# Editing a nanobody against a DNA mismatch repair protein

A leucine on a loop of the target, a DNA mismatch repair protein or one domain of it, sat among aromatic side chains of the starting nanobody. Every structure and every change in binding described here was predicted by computation, and none was measured.

Target sequence: MSDTLITSLPEVPYATPRLSSPRTHLVRASDHLWRVQDDDGRVLGHLRLVPHPLGIRYRAERLHLATATFRLVGDFWNPDDVVAALRAG

Starting nanobody: QVQLQESGGGLVQAGGSLRLSCAASGFSIDNYFVGWYRQAPGKEREFVAAIQSETITYYADSVKGRFTISRDNAKNTVYLQMNSLKPEDTAVYYCAALDTRKGGGGKYWGQGTQVTVSS

Co-folded model of the target and the binder:
Amino acid sequence: MSDTLITSLPEVPYATPRLSSPRTHLVRASDHLWRVQDDDGRVLGHLRLVPHPLGIRYRAERLHLATATFRLVGDFWNPDDVVAALRAG
Amino acid sequence: QVQLQESGGGLVQAGGSLRLSCAASGFSIDNYFVGWYRQAPGKEREFVAAIQSETITYYADSVKGRFTISRDNAKNTVYLQMNSLKPEDTAVYYCAALDTRKGGGGKYWGQGTQVTVSS
Repeated sequence: MSDTLITSLPEVPYATPRLSSPRTHLVRASDHLWRVQDDDGRVLGHLRLVPHPLGIRYRAERLHLATATFRLVGDFWNPDDVVAALRAG
Repeated sequence: QVQLQESGGGLVQAGGSLRLSCAASGFSIDNYFVGWYRQAPGKEREFVAAIQSETITYYADSVKGRFTISRDNAKNTVYLQMNSLKPEDTAVYYCAALDTRKGGGGKYWGQGTQVTVSS
């Protein structure tokens, strides 16, 4: 019996993930992408949905001013871990 | 189709001022993180200043207090006012726009404008 794996994202907008911290906000950028902003409005990075065989993961992409890029930090099961990762760097 | 065009560079004596402009076409700058970068011969390109919104700006330590970034959404243009120029500010200045809605896929660079500060 074969298991069904997650190979694509939902075609409809995904609900905005809930965060535990009141000091960080998700601002929707597209159906599967949010800007991660601090309480001053500064962009820390992105939270992006990515498919994984066992479910949907949250990709953290940090804003790097020095290179004018968003860089992959990691994929996480919990959106709070995305925020923690973006703040640690 | 999407373009950034820098202007306002030139030769200036130390202590002088210049204003650089970055005119955007093919997109609206108020949806972009827009910044200025510079590269001197034989050196790596370095960050100078960026504007996220009219109230959220960023500056490299080496230019704080001397340079001011601003934007005019009606003209779709970002400005870098450079005061108290020093010979070490000599470089090609590039404008870059980064689409904060799409990550790295929406990054654009201008062609650059030369700034030369004589002693």

Residues are numbered sequentially along each chain, without an antibody numbering scheme. That leucine, target L65, met binder F33, Y37, F47 and Y58. The nanobody's second binding loop, CDR2, lay along the target loop from G41 to V43, while CDR3 reached target strand residues H46, A68 and F70. Each round tested an edit on the current lead, the best design up to that point.

## Round 1: Y58S

Binder Y58 in CDR2, which rested against target R42 and L65, was shortened to serine. The variant ranked worse than the starting design and was set aside. Its placement on the target was too uncertain for new contacts to be read. Serine keeps a hydroxyl but lacks the ring, so lost packing against the arginine and leucine was a plausible cause.

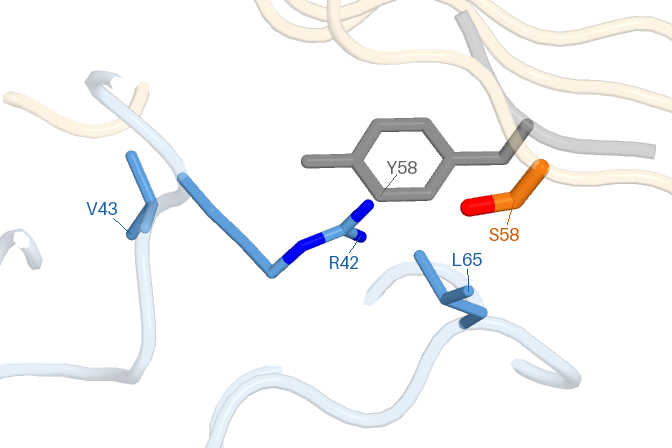
Y58S with target R42, V43 and L65, showing the old side chain in gray, the new one in orange and target residues in blue. The close-ups each come from a single predicted structure, whose polar contacts are dashed; the text goes by what most predictions agree on, which may be fewer bonds.

## Round 2: R101N

In CDR3, binder R101 only grazed target A29, L33 and R35. With asparagine in its place, the nanobody was predicted to bind far better, and this became the current lead. N101 settled against target A29 and hydrogen-bonded to R35, while binder Q52 gained contact with target R42. The edit probably helped by replacing a positive charge near a target arginine with a short, neutral hydrogen-bond acceptor.

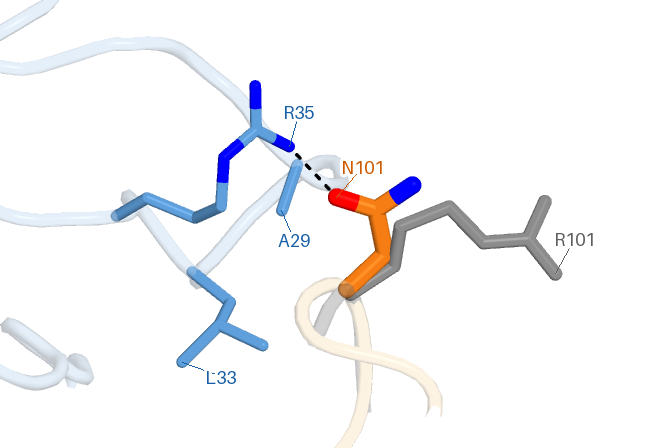
R101N beside target A29, L33 and R35.

## Round 3: L98R

Arginine replaced binder L98, a CDR3 residue lying across target A68, T69 and F70. Predicted binding was worse, so leucine stayed. R98 touched A68 and F70 and hydrogen-bonded to the A68 backbone, but no longer met T69. Binder F33 also took over from Y37 against target A68. In this setting, the new bond may not have repaid the cost of putting a charge on a largely nonpolar patch.

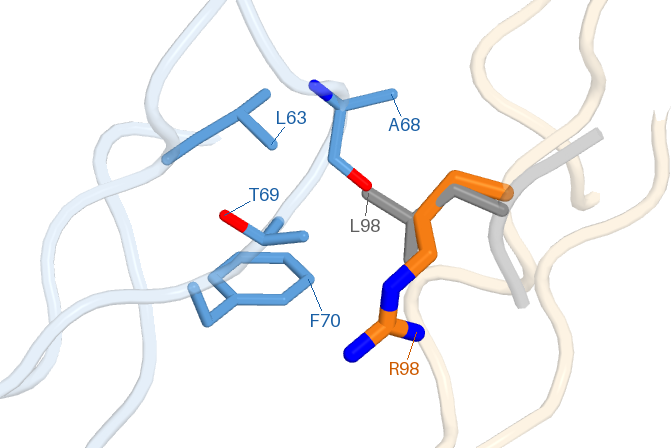
L98R with target L63, A68, T69 and F70.

## Round 4: F33N

Binder F33 in CDR1, whose ring covered target L63 and L65, was changed to asparagine. This variant ranked far worse and was dropped. N33 only brushed L65, and binder Q52 lost both its hydrogen bond to the target G41 backbone and its contact with R42. A small polar group likely left the leucines poorly covered, with effects that spread to CDR2.

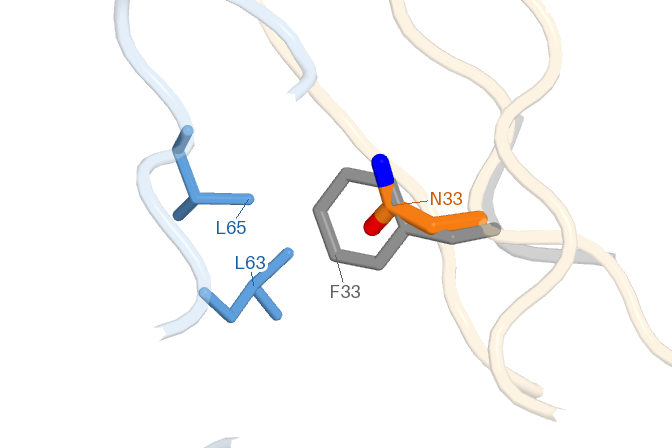
F33N next to target L63 and L65.

## Round 5: G103A

Binder G103 in CDR3, in faint contact with target H46 and R48, became alanine. The ranking hardly moved, and glycine was retained. The added methyl group reached target L33 and R48, but this extra packing apparently contributed little.

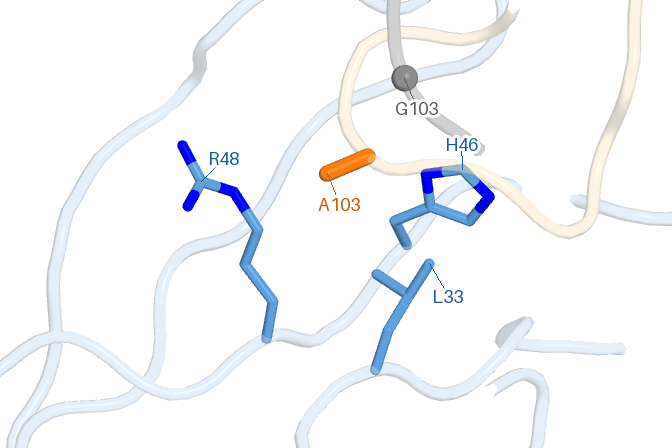
G103A near target L33, H46 and R48.

## Round 6: T100D

Aspartate was tried at binder T100 in CDR3, which leaned on target F70 and hydrogen-bonded through its backbone to H46. The design was predicted to bind worse than the current lead and was not kept.

D100 formed a salt bridge with target R35 and both touched and hydrogen-bonded to H46, but it left F70. Binder Y32 gained contact with target R35 and F70, while binder N101 came away from target A29. The salt bridge may have been outweighed by the rearranged packing and the cost of stripping water from a carboxylate.

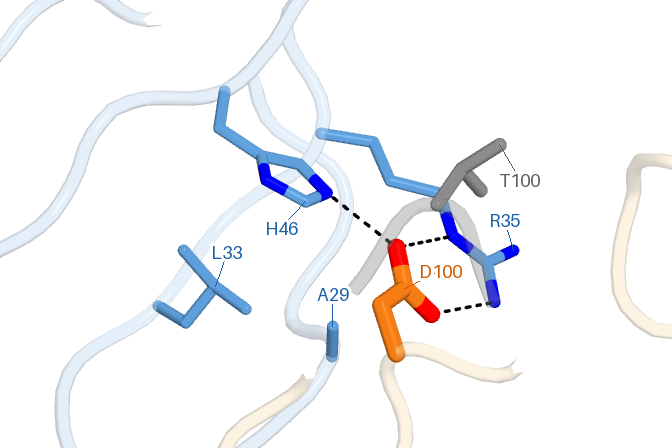
T100D with target A29, L33, R35 and H46, the old binder overlaid on the new pose.

## Round 7: K102V

Binder K102 in CDR3 skimmed target L33, H46 and F70, and was exchanged for valine. Predicted binding stayed about the same, so the current lead stood. V102 was just as loosely associated with those residues, suggesting that neither side chain did much at the interface.

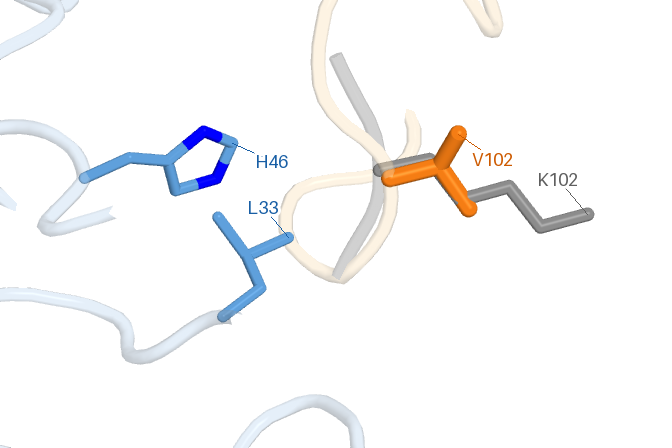
K102V near target L33 and H46.

## Round 8: T57P

Proline replaced binder T57 in CDR2, which had only marginal contact with target R42 in the current lead. The variant ranked far worse, and threonine stayed. P57 made no consistent contact with the target. Binder Q52 lost its hydrogen bond to the target G41 backbone and its packing against R42, and binder I56 left G41, although binder F33 gained target A68. Proline restricts the backbone and lacks an amide hydrogen, so it probably distorted the stretch that positioned these CDR2 neighbours.

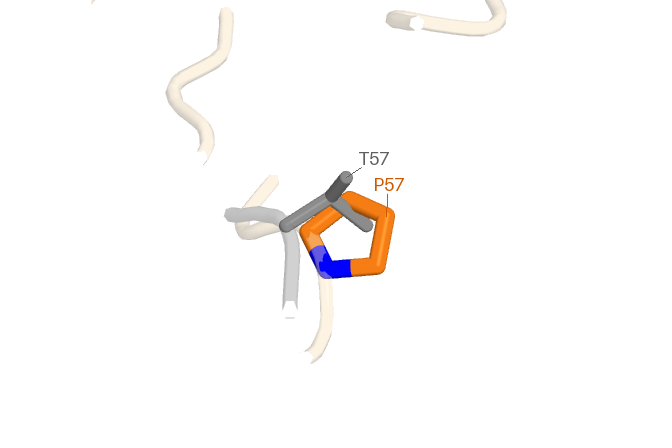
T57P, with no target residue near enough to be drawn.

## Round 9: F33L

Binder F33, still set against target L63 and L65, was changed to leucine. This design was predicted to bind better and became the current lead, with N101 carried along. The new leucine packed against target L65. No added contact explained the gain, though a flexible nonpolar side chain may have fitted the leucine patch more comfortably than a rigid ring.

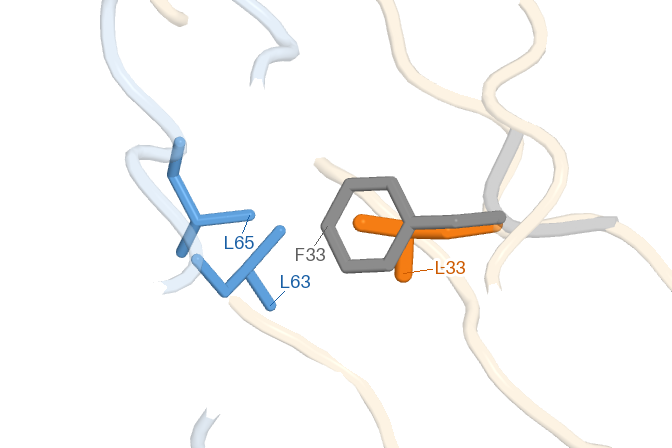
F33L next to target L63 and L65.

## Round 10: T100L

Leucine was placed at binder T100, which touched target F70 and held a backbone hydrogen bond to H46. The edit ranked better and joined R101N and F33L in the current lead. L100 preserved both interactions and extended to target V43, while binder K107 gained a hydrogen bond to the target A68 backbone. A larger nonpolar group seemed to suit the space between V43 and F70, consistent with aspartate's poorer showing.

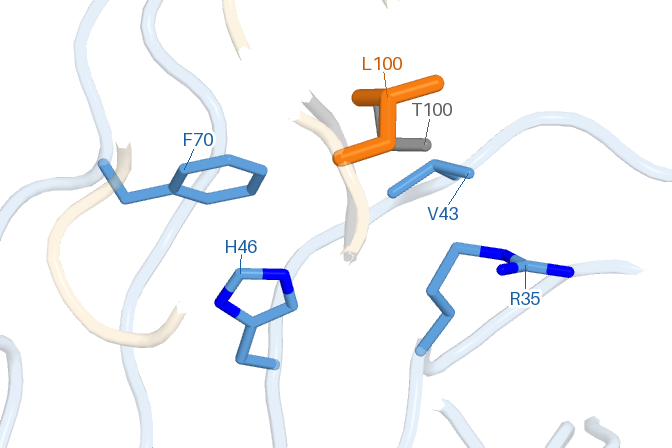
T100L among target R35, V43, H46 and F70.

## Round 11: G104R

Binder G104 in CDR3, whose backbone hydrogen-bonded to target E61, became arginine. The variant ranked about level with the current lead and was not adopted. R104 found no stable partner on the target, even with a glutamate nearby, and binder Y58 lost contact with target R42. The contacts did not explain why these losses cost so little.

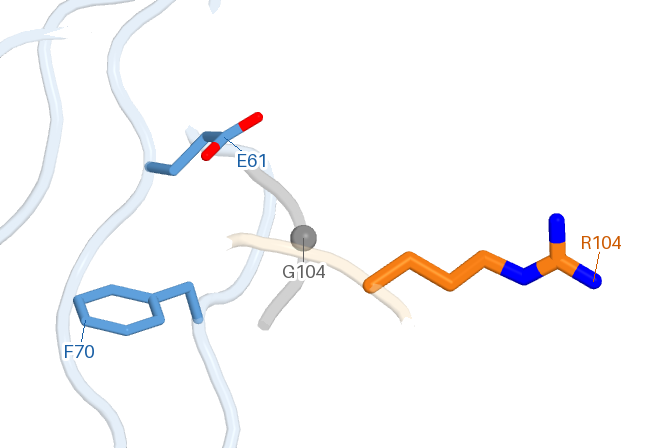
G104R with target E61 and F70.

## Round 12: L98R

Arginine again replaced binder L98 over target A68, T69 and F70, now in a nanobody carrying F33L and T100L. Predicted binding was essentially unchanged, and leucine was retained. As before, R98 touched A68 and F70 and bonded to the A68 backbone. Binder Y37 lost its packing on target A68, binder K107 its hydrogen bond there, and binder L100 its contact with target F70. These changes did not account for the milder result than in round 3, but the edit's cost appeared to depend on the surrounding sequence.

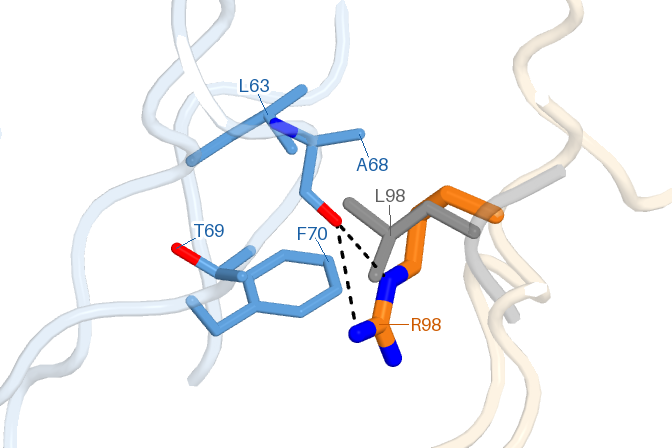
L98R beside target L63, A68, T69 and F70.

## Round 13: L33T

Binder L33 in CDR1, which in this model of the current lead lay against target L63, was changed to threonine. The nanobody was predicted to bind far worse, and the edit was discarded. T33 scarcely reached target L65. Binder Y58 gained a hydrogen bond to target R42, but binder Q52 and T57 lost their interactions with that arginine, and binder L100 left target F70. Like asparagine, threonine was probably too small and polar for the leucine patch.

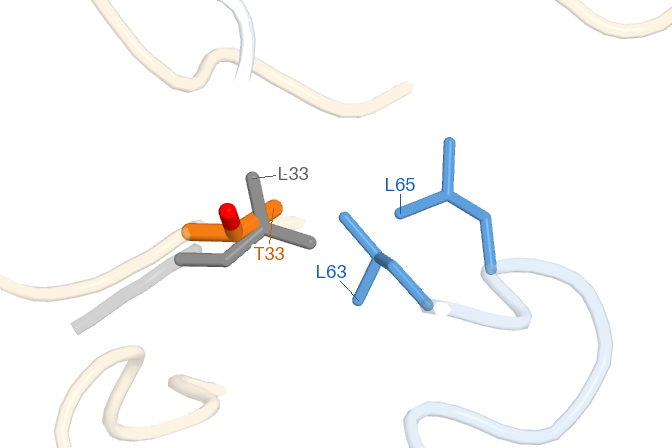
Binder L33T next to target L63 and L65.

## Round 14: K107V

Valine replaced binder K107 in CDR3, which rested on target A68 and hydrogen-bonded to the backbones of T67 and A68. The two designs ranked about equally, so lysine stayed. V107 lost the hydrogen bonds and only grazed A68. Those bonds may have offered little advantage over bonds to water.

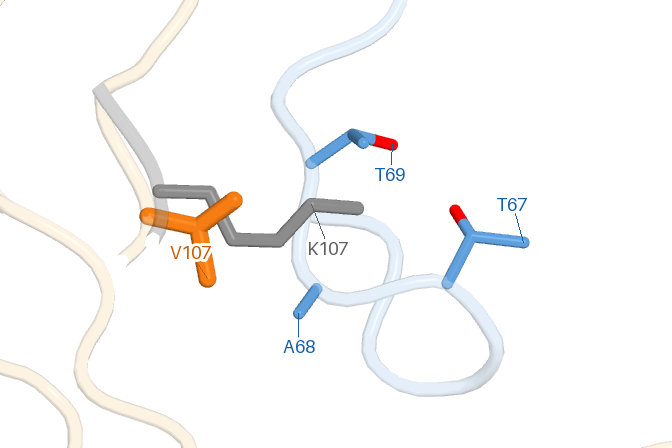
K107V near target T67, A68 and T69.

## Round 15: L98E

Binder L98, spanning target A68, T69 and F70, became glutamate. This variant ranked far worse and was left behind. E98 touched the same residues, and binder K102 gained a backbone hydrogen bond to target R48, so the contacts alone did not explain the drop. Burying an unpaired negative charge was the likely penalty. Unlike arginine, a charged glutamate could not compensate by donating a hydrogen bond to the target backbone.

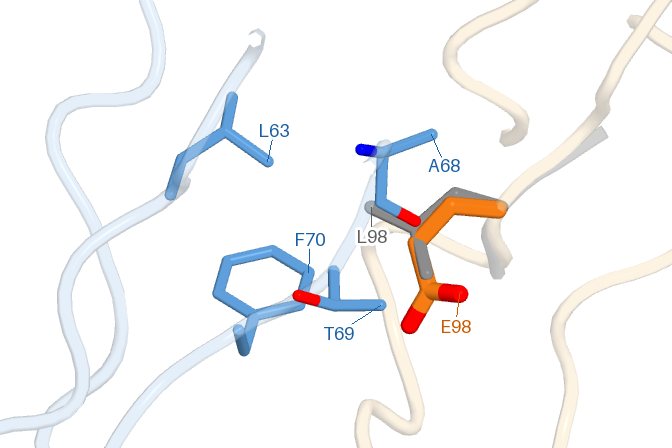
L98E with target L63, A68, T69 and F70.

## Round 16: T57Q

Glutamine was tried at binder T57 in CDR2, whose backbone hydrogen-bonded to target R42 in the current lead. Predicted binding was much the same, and threonine was kept. Q57 made only light contact with R42. This suggested that proline's penalty had come from its backbone constraints more than from the loss of threonine.

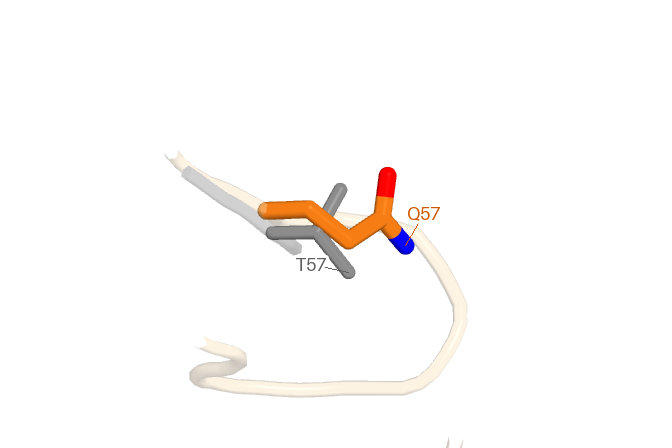
T57Q, with no target residue close enough to appear.

## F33L, T100L and R101N together

The best design overall carried F33L, T100L and R101N. It was predicted to bind far better than the starting nanobody, and its interface was modelled with confidence.

Final nanobody: QVQLQESGGGLVQAGGSLRLSCAASGFSIDNYLVGWYRQAPGKEREFVAAIQSETITYYADSVKGRFTISRDNAKNTVYLQMNSLKPEDTAVYYCAALDLNKGGGGKYWGQGTQVTVSS

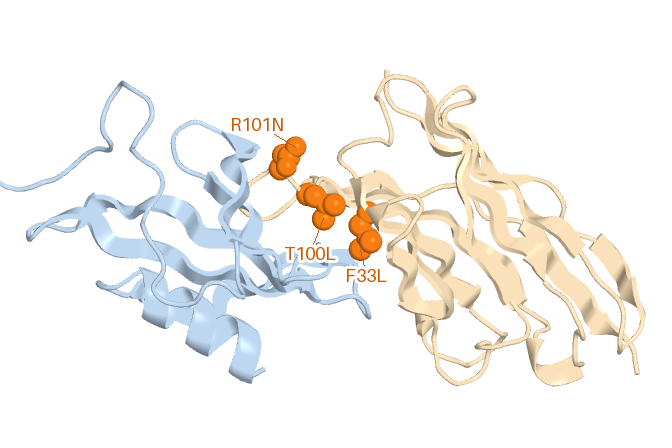
The whole final complex, with the target in pale blue, the binder in pale orange and side chains that differ from the start as orange spheres.

## What this target wants from a binder

The predictions favored nonpolar side chains over the target's nonpolar patches: leucine at binder 33 by target L63 and L65, at binder 98 across target A68, T69 and F70, and at binder 100 between target V43 and F70. Beside target R35, they strongly preferred neutral, hydrogen-bonding asparagine to arginine at binder 101. They also favored tyrosine over serine at binder 58, against target R42 and L65. Binder Y37 and F47 at target L65, and binder Q52 and I56 along the G41 loop, supported the modelled interface but were never varied.

The predictions disfavored small polar residues at binder 33, acidic residues at 98 and 100, and proline at 57, while arginine at 98 was neutral at best. The edits tried at binder 102, 103, 104 and 107 made little difference. Overall, the models favored keeping the nonpolar patches covered and the CDR2 backbone undisturbed, and an added salt bridge or hydrogen bond did not by itself ensure better predicted binding.